# Designing a minibinder for structural protein P5

The target is structural protein P5 from Gammaproteobacteria.

Target sequence: MKRTNDLPRGIRNNNPLNIRKTSDNWQGATGDDGEFVIFESPVKGIRAASRILRNYSDNHGLNTVFGIIMRWAPPSENDSTGYIDSVSAKIGLGRNEVLRSYDYPDLIKAMIYHENGQQPYSESVINSGFKEGFYT

Starting binder sequence: DKLKRFFSKVDEVEKGSNKSTAKGAAKAGQQFFSVYYSIKEELKKKGEAFSKEEEKVIAKFFKEQREEYDKKFGKY

None of these binders has been made or tested, so every structure and every effect on binding is a prediction.

## Helix 2 and the C-terminal tail

Ser34, in the binder's helix 2, rests against the target's Phe66. After S34A, how well does the binder bind? Probably about as well as before. Alanine keeps the contact, suggesting that the hydroxyl adds little. The baseline, our best design so far, remains the starting sequence.

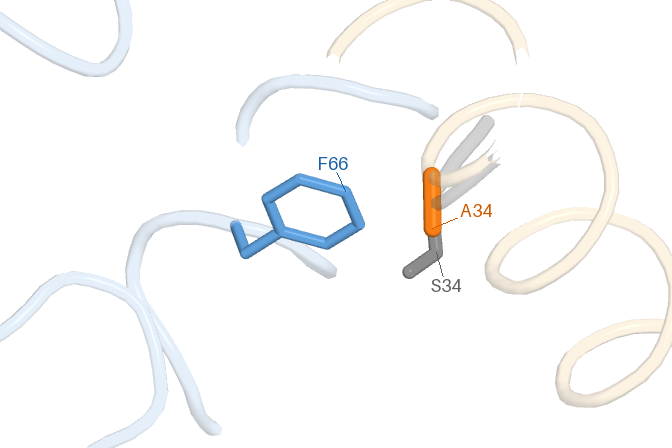
S34A beside the target's Phe66, with the old side chain gray, the new one orange and target residues blue. Only one of the repeated predictions is pictured each time, with dashes for its possible hydrogen bonds; some don't hold up in repeat predictions, and the text doesn't count them.

Gly74, in the binder's tail, hydrogen-bonds through its backbone to the target's Arg71. Should G74S bind worse than the baseline? Yes, the prediction is far worse, with no reliable placement on the target. Perhaps the tail needs a backbone shape that glycine adopts most easily.

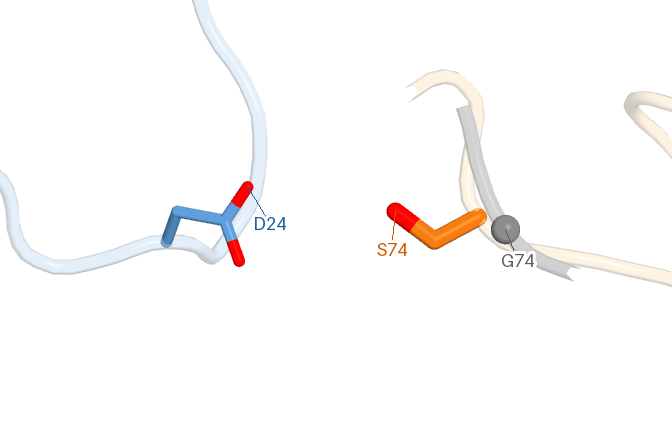
G74S near the target's Asp24.

Return to the binder's Ser34, against the target's Phe66. What verdict describes the predicted effect of S34D? Decline, and a steep one. No convincing complex emerges, plausibly because a carboxylate gives up water beside an aromatic ring and gains little in return.

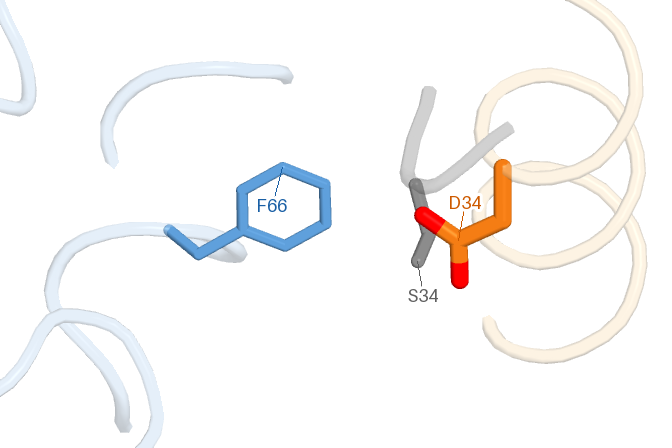
S34D beside the target's Phe66.

## Helix 3 and its neighbors

Suppose the baseline acquires S34A/Q65E, replacing that same serine along with Gln65, a helix 3 residue with no lasting target contact. Which way would binding move? Upward, most likely, and this mutant becomes the baseline. Ala34 still touches the target's Phe66, while Glu65 finds no regular partner. Since S34A alone made little difference, Q65E or the combination seems responsible, though the contacts do not show how.

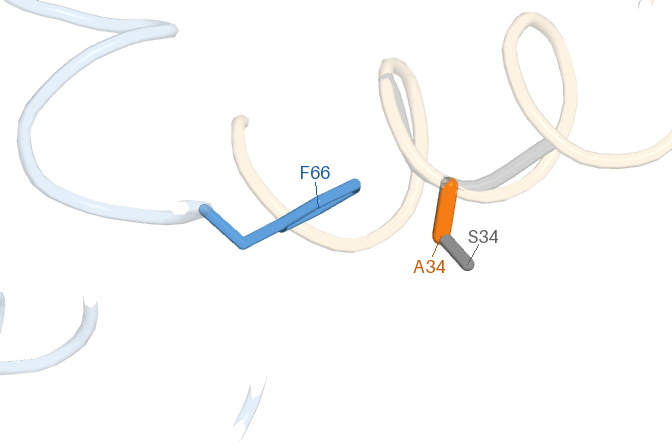
The S34A change beside the target's Phe66.

The binder's Arg66 lies against the target's Arg71 and hydrogen-bonds to its backbone, bringing two positive charges together. In which direction, if any, does R66Q shift binding? Upward: predicted binding improves, and we keep the change. Gln66 hydrogen-bonds to Arg71 and packs against it and the target's Pro74. The binder's Ala22 and Lys63 also pick up contacts with the target's His60 and Ser76, respectively. Glutamine probably helps by preserving a polar contact without the repulsion.

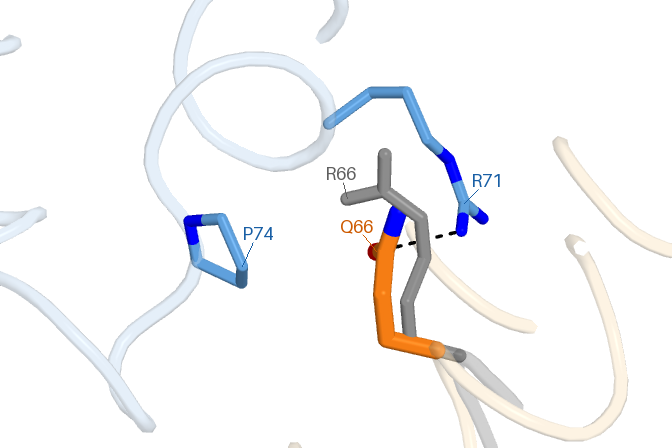
R66Q with the target's Arg71 and Pro74.

The binder's Glu41, in helix 2, has no consistent target contact, and its Phe73, in helix 3, only grazes the target's His60. How does it bind after E41D/F73Y? Probably less well than before. Asp41 finds no partner, Tyr73 still only brushes His60, and the binder's Ala22 loses hold of that histidine. This mutant alone cannot tell us which change is to blame.

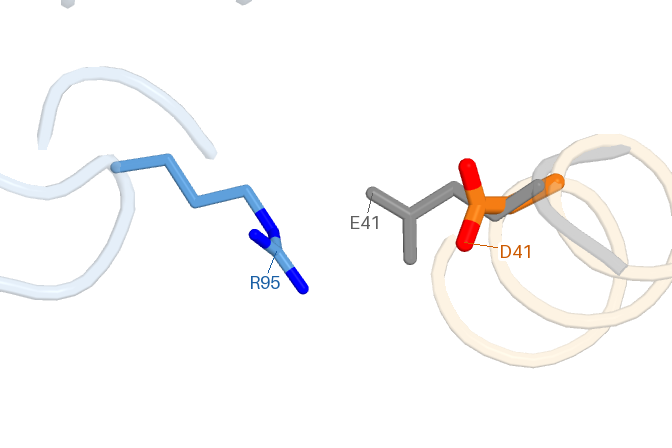
The E41D change near the target's Arg95.

## Along helix 2

The binder's Gln30 nestles against the target's Leu62, Gly67 and Met70. Should we expect Q30R to bind worse than the baseline? Yes, far worse, and the model cannot settle on a bound arrangement. Arginine may be too long for this spot, and its charge may be unwelcome on the helix that carries the target's Arg71.

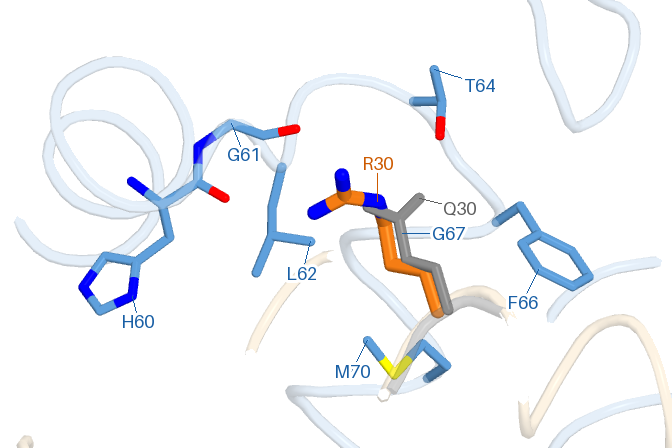
Q30R, laid onto the baseline's pose, with target residues including Leu62, Phe66, Gly67 and Met70.

Now take the binder's Glu41 by itself, still without a steady partner. What is E41D predicted to bring? Decline, a large one. Asp41 makes no steady contact either, yet the binder's Ala22, Tyr36 and Tyr37 lose packing against the target's His60, Thr81 and Asp85, respectively. Aspartate suits helices less well than glutamate and may unsettle helix 2. That fits both mutants containing it, although the contacts do not explain why the one with F73Y suffers less.

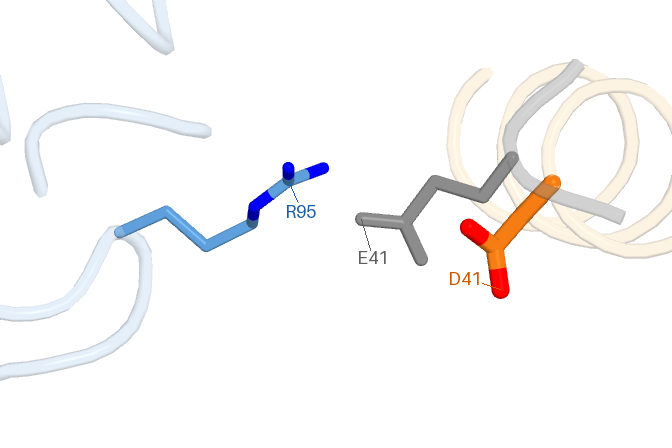
E41D near the target's Arg95.

The binder's Tyr37 packs against the target's Phe66, Thr81, Asp85 and Arg95, and hydrogen-bonds to Asp85. If the baseline acquires Y37F, where does binding go? Most likely a long way down. Phe37 retains only Thr81 and Arg95. The binder's Gln30 gains a contact with Phe66, but its Tyr36 and Lys40 let go of Thr81, and its Lys63 leaves Ser76. Only a hydroxyl has been removed, so its bond to Asp85 probably anchors this end of the interface.

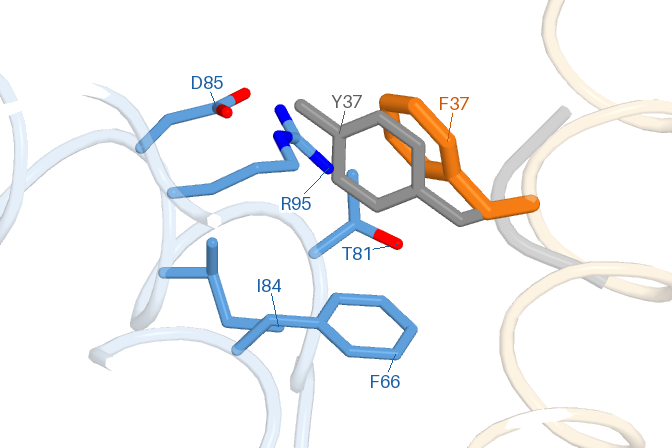
Y37F among the target's Phe66, Thr81, Ile84, Asp85 and Arg95.

The binder's Ala28 makes no regular contact with the target. Does A28T move binding in either direction? Upward, by prediction, and it joins the baseline. Thr28 has no steady target contact either, so the interface offers no explanation. An effect on the binder's own packing is possible.

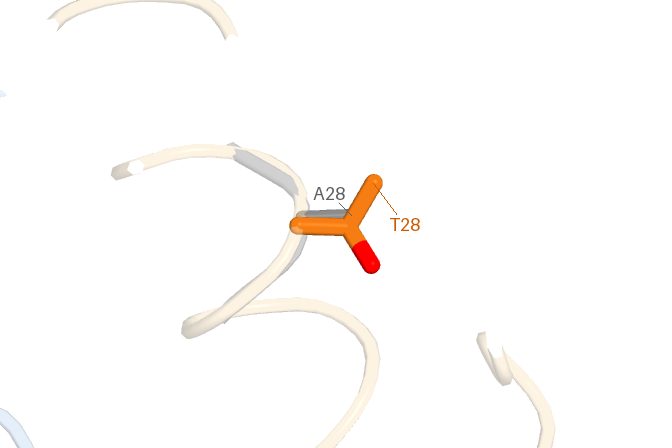
A28T, with no target residue close enough to be drawn.

## Facing the target's Phe66 and its proline loop

In the current baseline, the binder's Gln66 rests on the target's Pro74. How well does it bind after Q66F? Probably about as well as before, so glutamine stays. The ring reaches the target's Met70, Arg71 and Pro74, but the binder's Ala22 loses His60, and its Glu41 comes near the like-charged Asp85. These effects may cancel. With glutamine and phenylalanine both acceptable, the earlier gain here looks mainly like the removal of a positive charge.

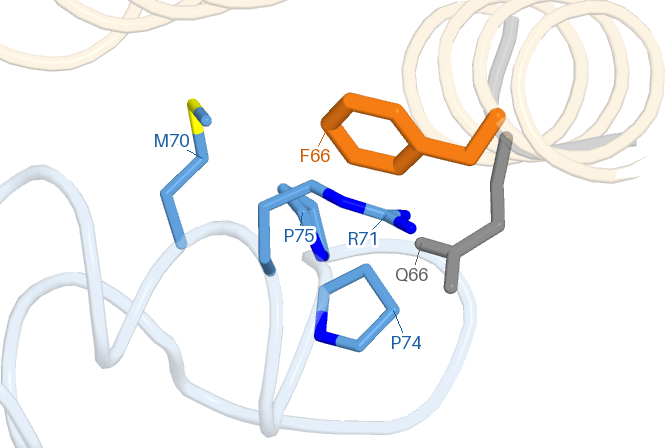
Q66F with the target's Met70, Arg71, Pro74 and Pro75.

The binder's Ala34 sits against the target's Phe66. Would A34L bind worse than the baseline? Yes, it is predicted to be much worse. Leucine still touches Phe66, so the list of partners does not explain the drop. With serine and alanine tolerated but aspartate and leucine not, the space probably admits only a small side chain.

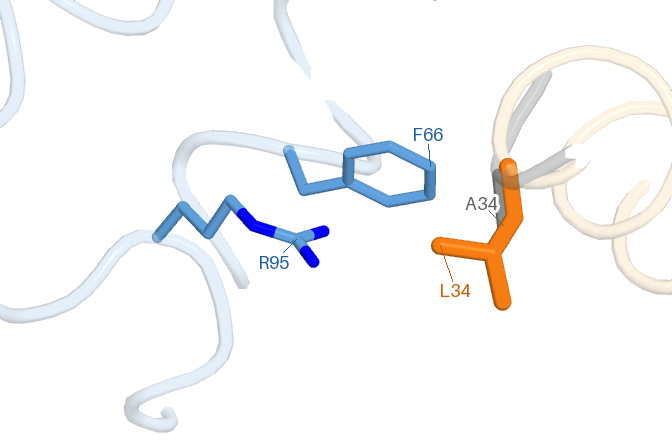
A34L with the target's Phe66 and Arg95.

In helix 3, the binder's Ala59 touches the target's Ser76. Which word sums up the computed effect of A59M? Decline, by a wide margin. Methionine reaches Pro75 as well as Ser76, but the binder's Phe33 loses the target's Thr81 and Ile84, and its Tyr36 loses Pro75. The longer side chain may wedge these aromatic rings away from their partners.

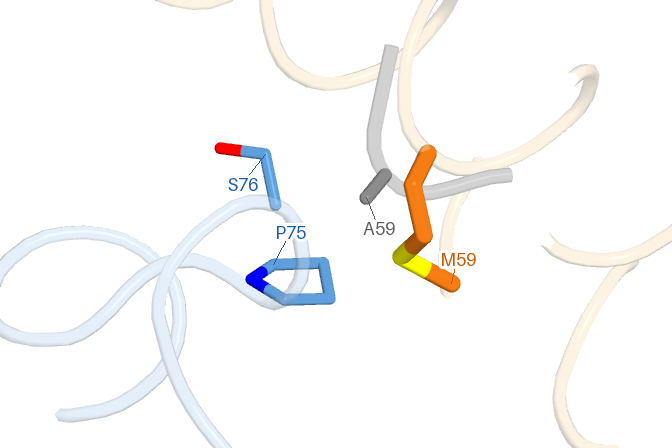
A59M with the target's Pro75 and Ser76.

## The tail and the target surface around Arg71

By now the binder's Gly74 has no persistent target contact. Where would G74A take binding? Downward, most likely. Alanine gains no contact in exchange. Both substitutions tried here fare worse than glycine, which supports the idea that the tail needs its backbone freedom.

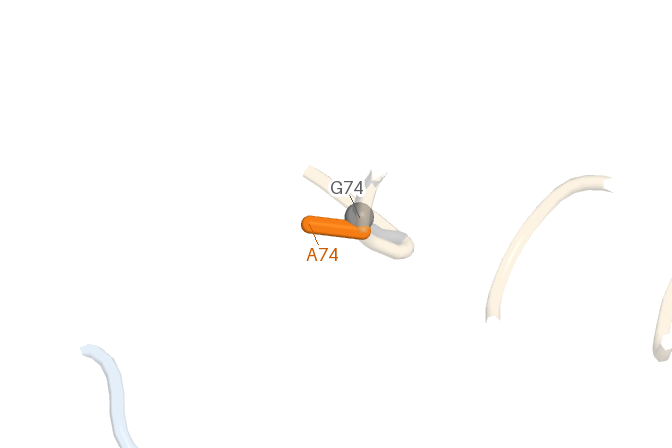
G74A, with no target residue near enough to be drawn.

The binder's Tyr69 hydrogen-bonds to the target's His60 and packs against both His60 and Arg71. What direction does binding take with Y69R? Downward: predicted binding deteriorates sharply. Arg69 loses His60 and sets its positive charge beside Arg71. The binder's Ala22 also loses His60, while its Phe33 and Tyr36 lose Thr81. The likely cost is twofold, an anchor removed and a repulsion added.

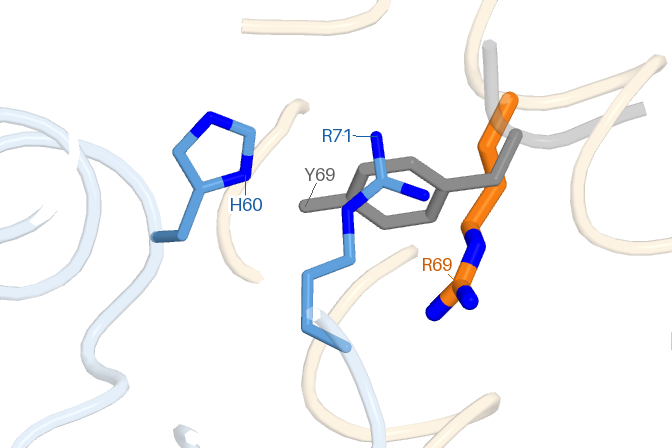
Y69R with the target's His60 and Arg71.

The binder ends in Tyr76, which packs against the target's Ile19, Thr22, Trp26 and Ile52. It also hydrogen-bonds to the backbone of Arg20 and, through its own backbone, to Asn55. How well does it bind after Y76V? Probably far less well, and no dependable bound structure is found. Valine presumably cannot fill the ring's space, and it has no hydroxyl to offer.

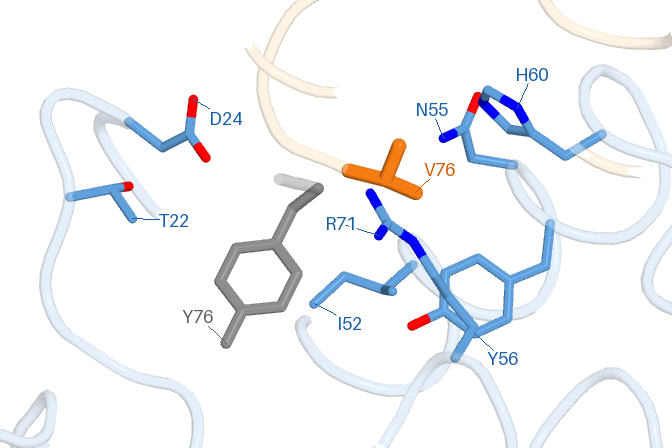
Y76V with target residues including Thr22, Asp24, Ile52 and Asn55.

Back in helix 2, the binder's Gln30 lies against the target's Leu62, Gly67 and Met70. Should Q30E bind worse than the baseline? No, it is predicted to bind better, and we keep it. Glu30 packs against the target's Phe66 and Gly67. Elsewhere, the binder's Glu65 forms a salt bridge with the target's Arg71, and its Tyr76 adds packing against Arg20. Glutamate is about the size of glutamine, and the contrast with arginine suggests that this region prefers negative charge. Glu30 forms no salt bridge itself, however, so the benefit may be indirect.

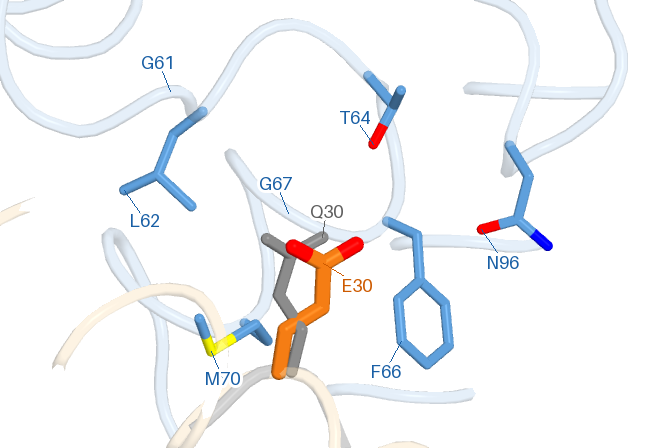
Q30E with target residues including Leu62, Phe66, Gly67 and Met70.

## What the target wants from a binder

The best design carries A28T/Q30E/S34A/Q65E/R66Q. It is predicted to bind far better than the starting binder, and its interface is modelled with confidence.

Final binder sequence: DKLKRFFSKVDEVEKGSNKSTAKGAAKTGEQFFAVYYSIKEELKKKGEAFSKEEEKVIAKFFKEEQEEYDKKFGKY

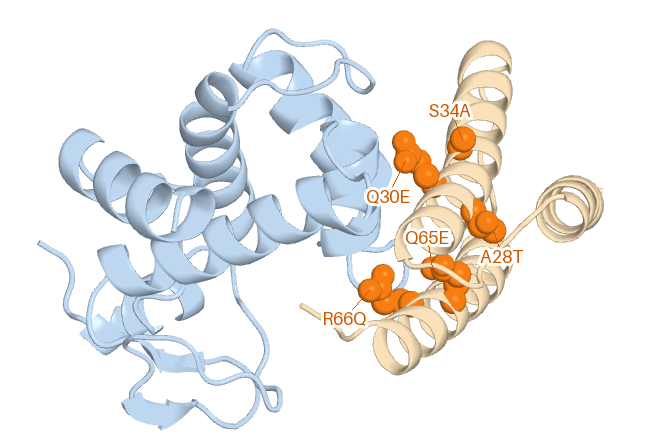
The final complex, with the target pale blue, the binder pale orange and the side chains that differ from the start as orange spheres.

The predictions favor an interface carried by aromatic side chains, especially three binder tyrosines that combine packing with hydrogen bonds. Tyr37 holds the target's Asp85, Tyr69 holds His60, and Tyr76 settles among Ile19, Thr22, Trp26 and Ile52. The binder's Phe33, Tyr36 and Phe62 also gather around the target's Pro75, with Phe33 reaching Phe66, Met70 and Ile84, though none of these three was varied.

Around the target's Arg71, they favor neutral or acidic partners: glutamine or phenylalanine at binder position 66, and glutamate at 65. Glutamate is also preferred at 30, against the target's Phe66 and Gly67. Arginine is best avoided at 30, 66 and 69.

They also favor small binder residues where space or backbone shape seems limiting: alanine or serine at 34, alanine at 59 and glycine at 74. Extra bulk there lowers predicted binding, even when it adds a contact. Finally, positions without a steady target contact still matter, with threonine preferred to alanine at 28 and glutamate to aspartate at 41.